A tryptophan sat in the middle of the site, on a helix of the DUF262 domain-containing protein from Spirochaetota bacterium, with other aromatic rings around it and basic side chains toward the edges.

Target sequence: MSQNKQLNRIKWKYVQKVNIPTNVKNFLWDEDTVAPLEKLILRVLQYGNFDQIKYIYSTYPEETTDIINRYSDIRRGVKFWIVYWNKLHGHKYH

Starting design, an 88-residue minibinder: SMLEFLIEAMYKLLQNDEEFQKVLKKNGVKIADLEKELKNLKSEDDFENFLQKLAVKLEKSAPEVLFNVIMSVYDYAEEKEEEEEAEQ

Co-folded model of the target and the binder:
Amino acid sequence: MSQNKQLNRIKWKYVQKVNIPTNVKNFLWDEDTVAPLEKLILRVLQYGNFDQIKYIYSTYPEETTDIINRYSDIRRGVKFWIVYWNKLHGHKYH
Amino acid sequence: SMLEFLIEAMYKLLQNDEEFQKVLKKNGVKIADLEKELKNLKSEDDFENFLQKLAVKLEKSAPEVLFNVIMSVYDYAEEKEEEEEAEQ
Repeated sequence: MSQNKQLNRIKWKYVQKVNIPTNVKNFLWDEDTVAPLEKLILRVLQYGNFDQIKYIYSTYPEETTDIINRYSDIRRGVKFWIVYWNKLHGHKYH
Repeated sequence: SMLEFLIEAMYKLLQNDEEFQKVLKKNGVKIADLEKELKNLKSEDDFENFLQKLAVKLEKSAPEVLFNVIMSVYDYAEEKEEEEEAEQ
């Protein structure tokens, strides 16, 4: 698999391990039962459907917002939804 | 330009996507009014504001249809912009 263009070591900002929800487990094929929080969010943003992306944003709104601002290859439609949901919540993050 | 591709994608969906058309009709949104608004957009920020106003109208009634429409618009525009850059 030569899809990953970054040859540098990946450094997670949100390193705490969290349980992988069953409904997104297939996006984390290289993990067992837990994953770094940043990796979980990133994989859901990359591969998830509406309900999965809404779930991850609702659970981790500040981290999801930070991640869409740091990764340039997230689909722009996903970025639109995160920005839209942030505006609906009135600029407050948990 | 990215703006031209975004507007083109939205026109195509308004004219050809039957599920989107049904959602618009159910919510009292006229396609002709949306097409008129699209002609007045001057920037990508204007387009995002257009989408946000549309989302406010439709998200309670058909959130999944709206999600798919917005994903399709941006996917189309990104694909067209990549094609334009590759022609250099």

Every statement about binding here rests on a prediction, with structures and outcomes alike computed rather than measured.

At the start, the binder's helix 4 laid L51, Q52, A55, V56 and E59 along the target's F80 and Y84. From helix 5, L66, F67 and I70 surrounded the tryptophan, target W81. The binder's M2, E44, Y74 and E78 gathered around target R76.

The first candidate was L66->M + I70->Q, and its predicted consequence for complex formation was a loss. Methionine still lay against target W81, while glutamine kept the isoleucine's contacts with target F80 and W81 and added a hydrogen bond to the latter. That bond may not have repaid the cost of burying an amide between rings, although either mutation could have been responsible.

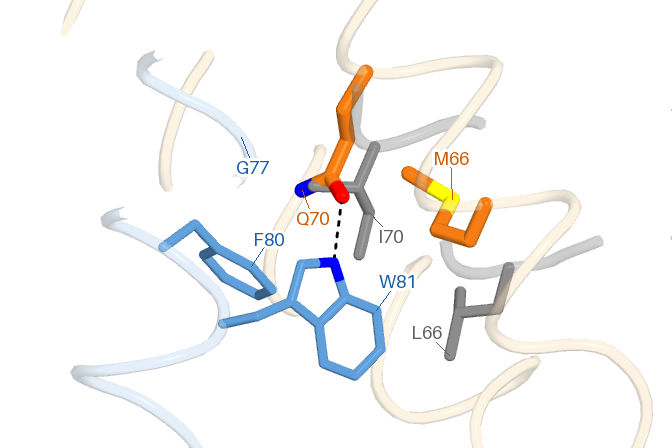
L66->M + I70->Q beside target G77, F80 and W81, with old side chains in gray, new ones in orange and target residues in blue. Dashes in these pictures mark polar contacts in a single prediction; the description keeps to bonds found in a majority of the models.

When E78->D was introduced into the starting design, predicted binding was essentially unchanged. The helix 5 glutamate had rested against target R76 and hydrogen-bonded to its backbone. The shorter aspartate formed a salt bridge with that arginine instead, apparently an even trade, and was not kept.

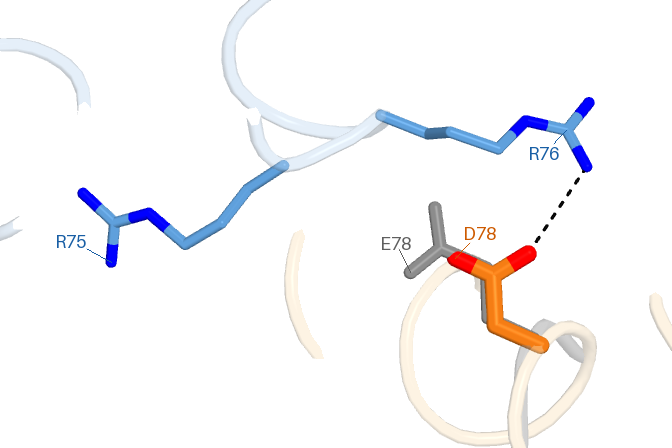
E78->D with target R75 and R76.

With N49->Q + Q52->I in helix 4, the binder appeared to match the starting design in modelled binding. Isoleucine stayed against target F80, Y84 and K87 but could not keep the glutamine's hydrogen bond to the lysine, which the binder's new Q49 only grazed. That bond therefore seemed dispensable. Neither mutation was carried forward.

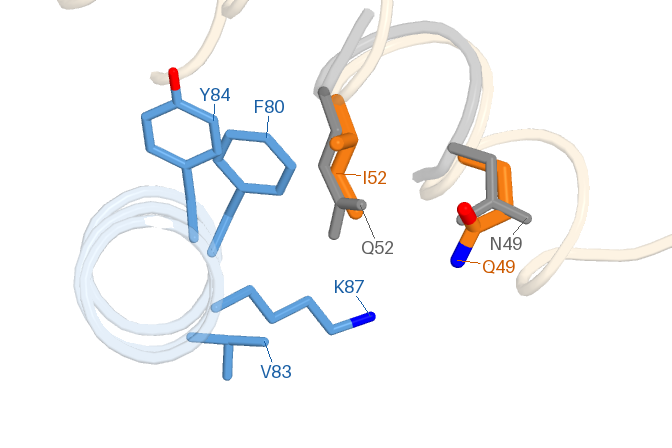
N49->Q + Q52->I alongside target F80, V83, Y84 and K87.

A55->L + Y74->Q seemed to diminish computed affinity. Leucine reached beyond target Y84 to F80 and W81, while the binder's L66 lost its contact with W81. Glutamine at 74 gained a hydrogen bond to target R76 but gave up the tyrosine's contact with F80. Crowding near the tryptophan and loss of the tyrosine ring were both plausible causes.

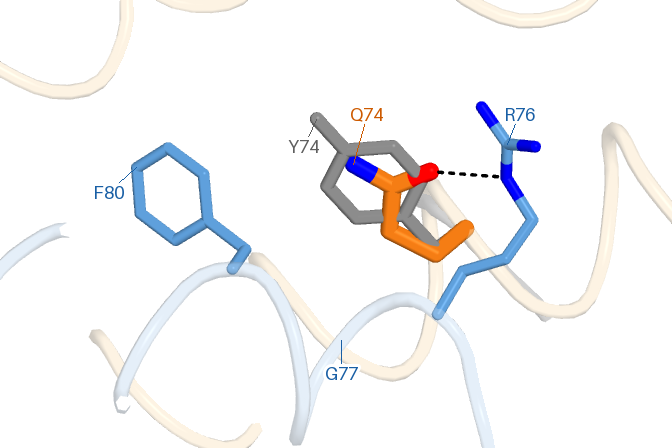
Y74->Q near target R76, G77 and F80.

With M71->N in place, the binder was predicted to outperform the starting design, and it became the best design so far. The helix 5 methionine had pressed against target R75, G77 and V78, which the smaller asparagine only brushed. Meanwhile, the binder's A55 reached target F80, and its I70 reached target G77. Removing bulk may have let the neighbouring side chains settle closer.

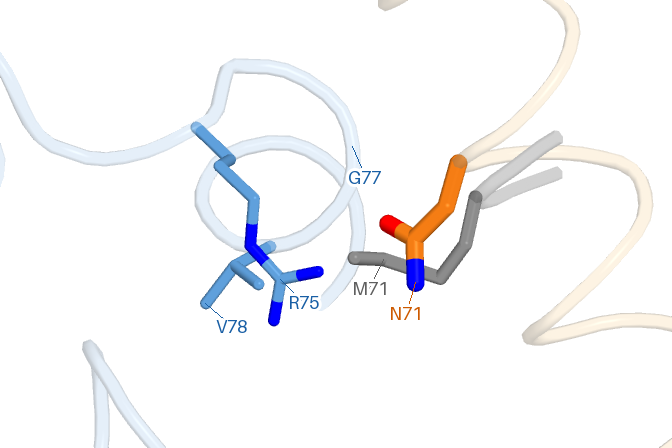
M71->N facing target R75, G77 and V78.

Predicted binding by the L6->E + K53->S variant surpassed that of the best design so far, and both mutations were kept. In helix 1, L6 had made no lasting contact with the target, whereas glutamate formed a salt bridge with target R76. Binder position 53 stayed off the interface, and I70 lost its contact with target G77. The new charge pair was the likelier explanation, though it was not tested alone.

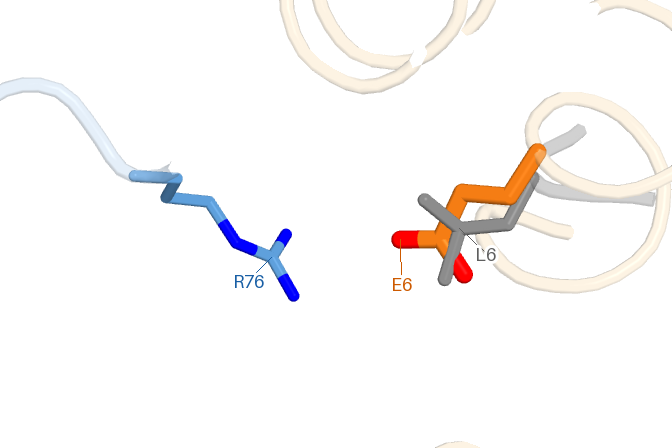
L6->E and target R76.

For L66->I, the computed effect on complex formation was a loss. Isoleucine touched target W81 as leucine had, but the binder's adjacent F67 lost contact with target V78. Because the two side chains are equal in size and similarly hydrophobic, shape probably mattered, with branching next to the backbone perhaps disturbing the fit of helix 5.

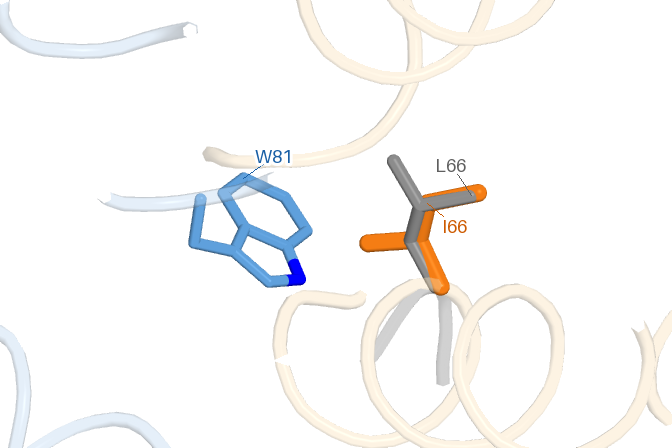
L66->I next to target W81.

When V23->A + E37->Q was introduced into the best design so far, predicted binding improved, and the pair was carried forward. These positions, in helices 2 and 3, had no stable contact with the target before or after. Elsewhere, the binder's E59 came against target F50 and its E64 hydrogen-bonded to that residue's backbone, while hydrogen bonds from Q52 to target K87 and from E59 to target Y84 disappeared. Any effect was presumably indirect, and the contacts did not clearly explain it.

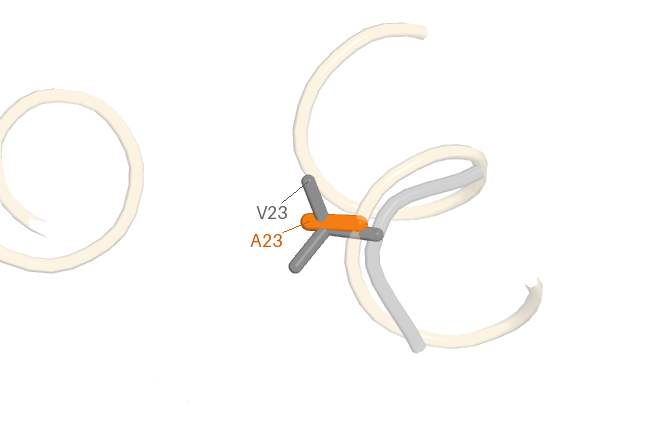
V23->A, with no target residue near enough to be drawn.

With F67->Q in place, the binder appeared to fall far below the best design so far in predicted binding. The phenylalanine had spanned target N49, F50, I53, V78 and W81, of which glutamine retained only F50 and W81. The binder's A55 also came away from target F80 and W81. A flexible polar amide was probably a poor substitute for a ring in this largely hydrophobic pocket.

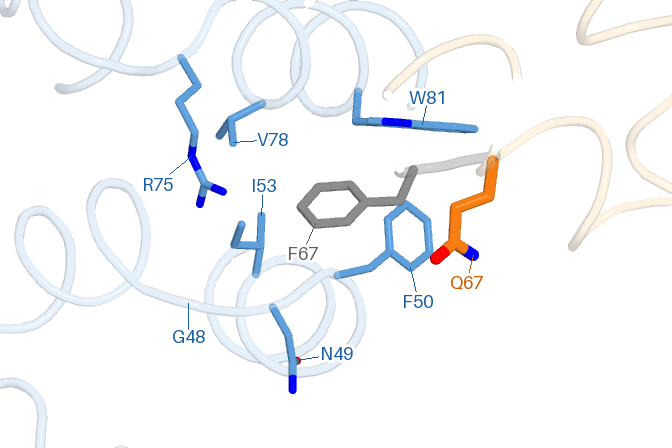
F67->Q among target G48, N49, F50, I53, R75, V78 and W81.

A55->R + F67->W seemed to diminish modelled affinity sharply, and the binder shifted on the target. Tryptophan kept target F50 and W81 but exchanged N49, I53 and V78 for K54 and W85. Arginine touched only target Y84, where alanine had also met F80 and W81, and the salt bridge from binder E6 to target R76 broke. Either new side chain may have been too large for its place.

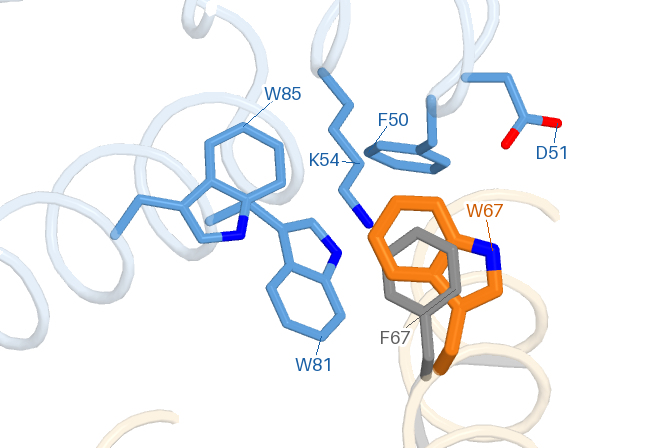
F67->W with target F50, D51, K54, W81 and W85, the old binder overlaid on the new pose.

Carrying V56->I + E78->Y, the binder matched the best design so far in predicted binding and did not replace it. Isoleucine preserved the valine's packing and backbone hydrogen bond with target Y84. Tyrosine leaned on target R76, which E78 had by then only skimmed, while the binder's E6 lost its salt bridge there. The changes around the arginine may have cancelled out.

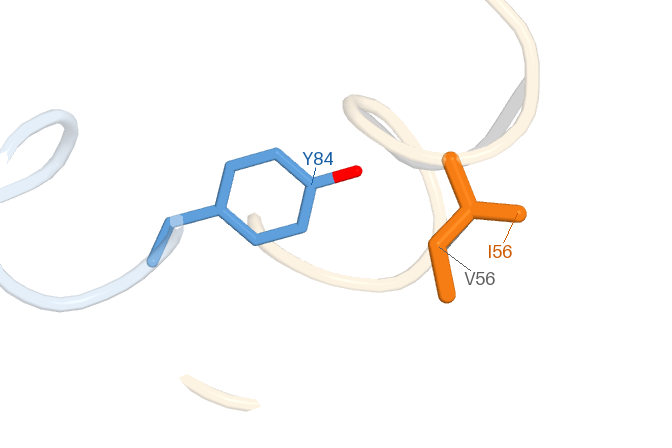
V56->I beside target Y84.

Computed binding by the E64->N + N68->G candidate resembled that of the best design so far, which stayed as it was. Asparagine at 64 lost the glutamate's hydrogen bond to the backbone of target F50 and scarcely reached that residue. Position 68 made no persistent contact in either form. Neither helix 5 side chain seemed to contribute much.

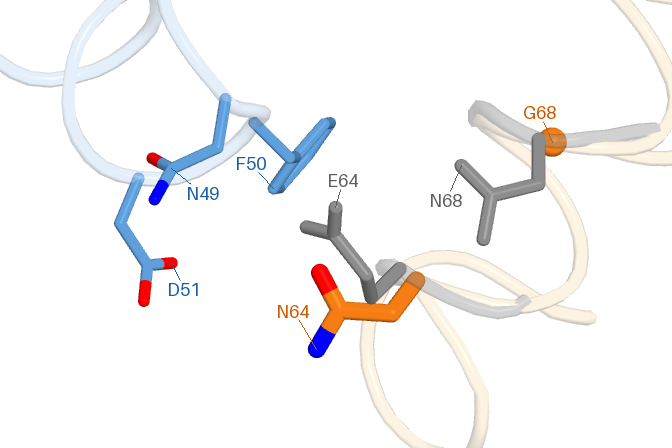
E64->N + N68->G near target N49, F50 and D51.

The expected consequence of E44->K + L51->H for complex formation was a loss. Lysine gave up the glutamate's salt bridge to target R76, and the bridge from binder E6 went too. Histidine still met target F80, though with a more polar surface than leucine, and binder V56 lost its backbone hydrogen bond to target Y84. Depriving the arginine of its acidic partners could have been the cause, as could the added polarity against F80.

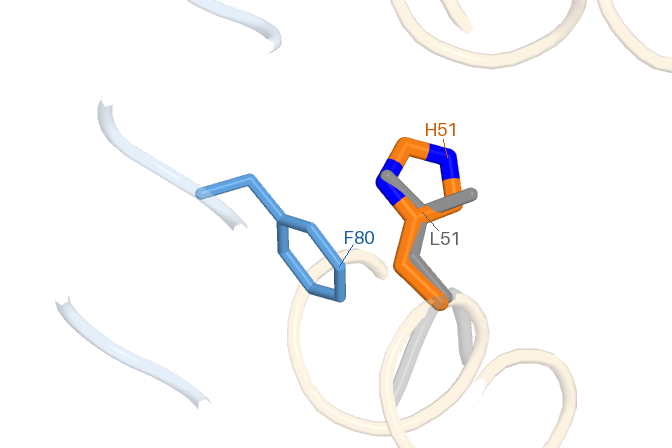
L51->H next to target F80.

When I70->T was introduced into the best design so far, predicted binding was greatly weakened. Isoleucine had packed against target F80 and W81, whereas threonine kept F80 and offered W81 a hydrogen bond instead. The binder's A55 also lost target F80, and its E59 and E64 lost their hold on target F50. Together with the earlier glutamine, this suggested that position 70 needed nonpolar bulk more than a hydrogen bond.

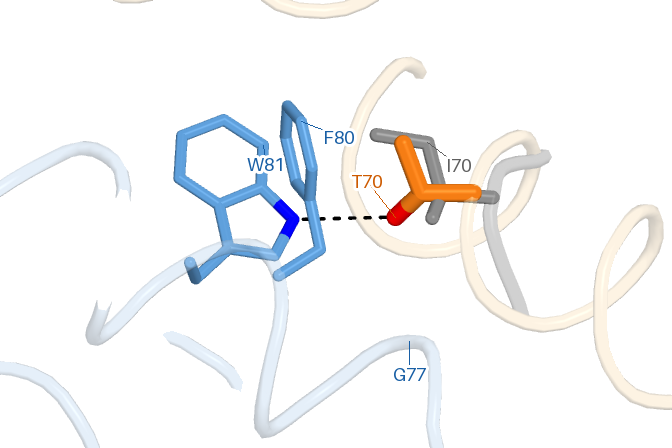
I70->T with target G77, F80 and W81.

With E44->D + Q52->V in place, the binder appeared level with the best design so far in computed affinity, and the pair was not kept. Valine covered target F80 and Y84 as glutamine had, echoing the earlier isoleucine. The shorter aspartate no longer bridged to target R76, and binder V56 lost its backbone hydrogen bond to target Y84. Binder E6 still paired with the arginine, which may have been enough.

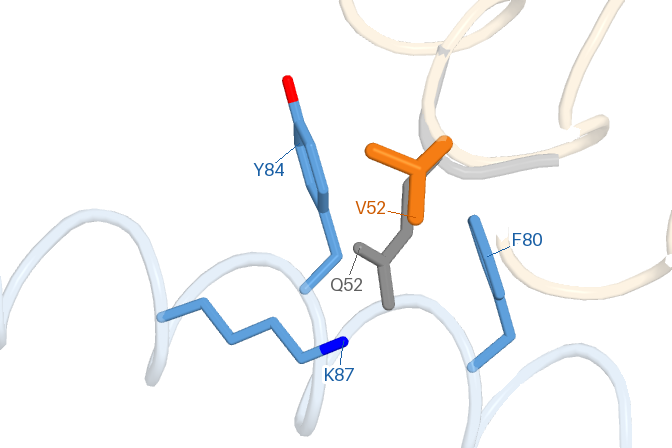
Q52->V alongside target F80, Y84 and K87.

E48->A + L66->F seemed to lower predicted affinity. Position 48 in helix 4 made only glancing contact with target F80 before and after. Phenylalanine at 66 stayed on target W81, and binder I70 gained target G77, so the contacts showed no clear cause. Still, every candidate that replaced L66 had fared worse, which pointed to a preference for leucine's shape.

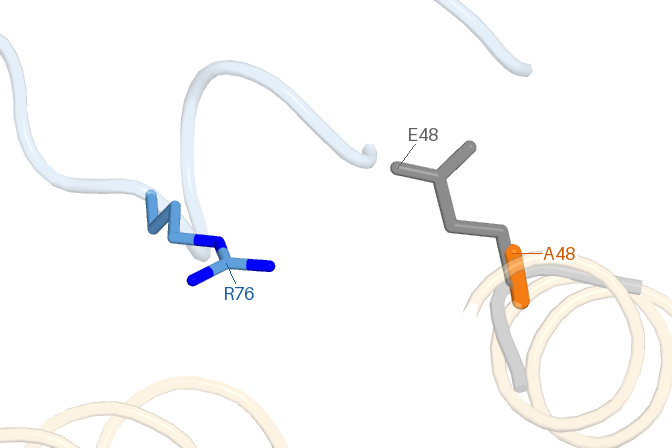
E48->A shown with target R76.

The best design overall carried L6->E + V23->A + E37->Q + K53->S + M71->N. It was predicted to bind far better than the start, with a confidently modelled interface.

Final sequence: SMLEFEIEAMYKLLQNDEEFQKALKKNGVKIADLEKQLKNLKSEDDFENFLQSLAVKLEKSAPEVLFNVINSVYDYAEEKEEEEEAEQ

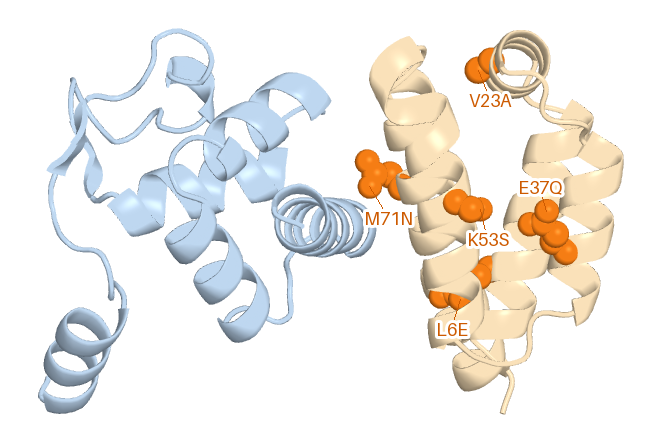
The whole final complex, with the target in pale blue, the binder in pale orange and side chains that differ from the start as orange spheres.

For this target, the predictions favored a closely fitted hydrophobic core on binder helix 5: phenylalanine at 67 among target F50, I53, V78 and W81, isoleucine at 70 across F80 and W81, and leucine at 66 against W81. Single mutations supported each of these, as well as the smaller asparagine over methionine at 71. A small A55, a nonpolar L51 and an aromatic Y74 also seemed preferred in the binder, though only paired mutations tested them.

Around that core, the predictions favored an acidic partner for target R76, supplied by binder E6 and E44. Binder E59, never mutated, ended up in a salt bridge with target K54 and a hydrogen bond with W85. Binder positions 52, 56, 64 and 78 tolerated the replacements tried. The changes to avoid, as modelled, were polar side chains at 67 or 70 even when they offered a hydrogen bond, other hydrophobic shapes at 66 and, less certainly, extra bulk at 55 or 67 and a positive charge at 44.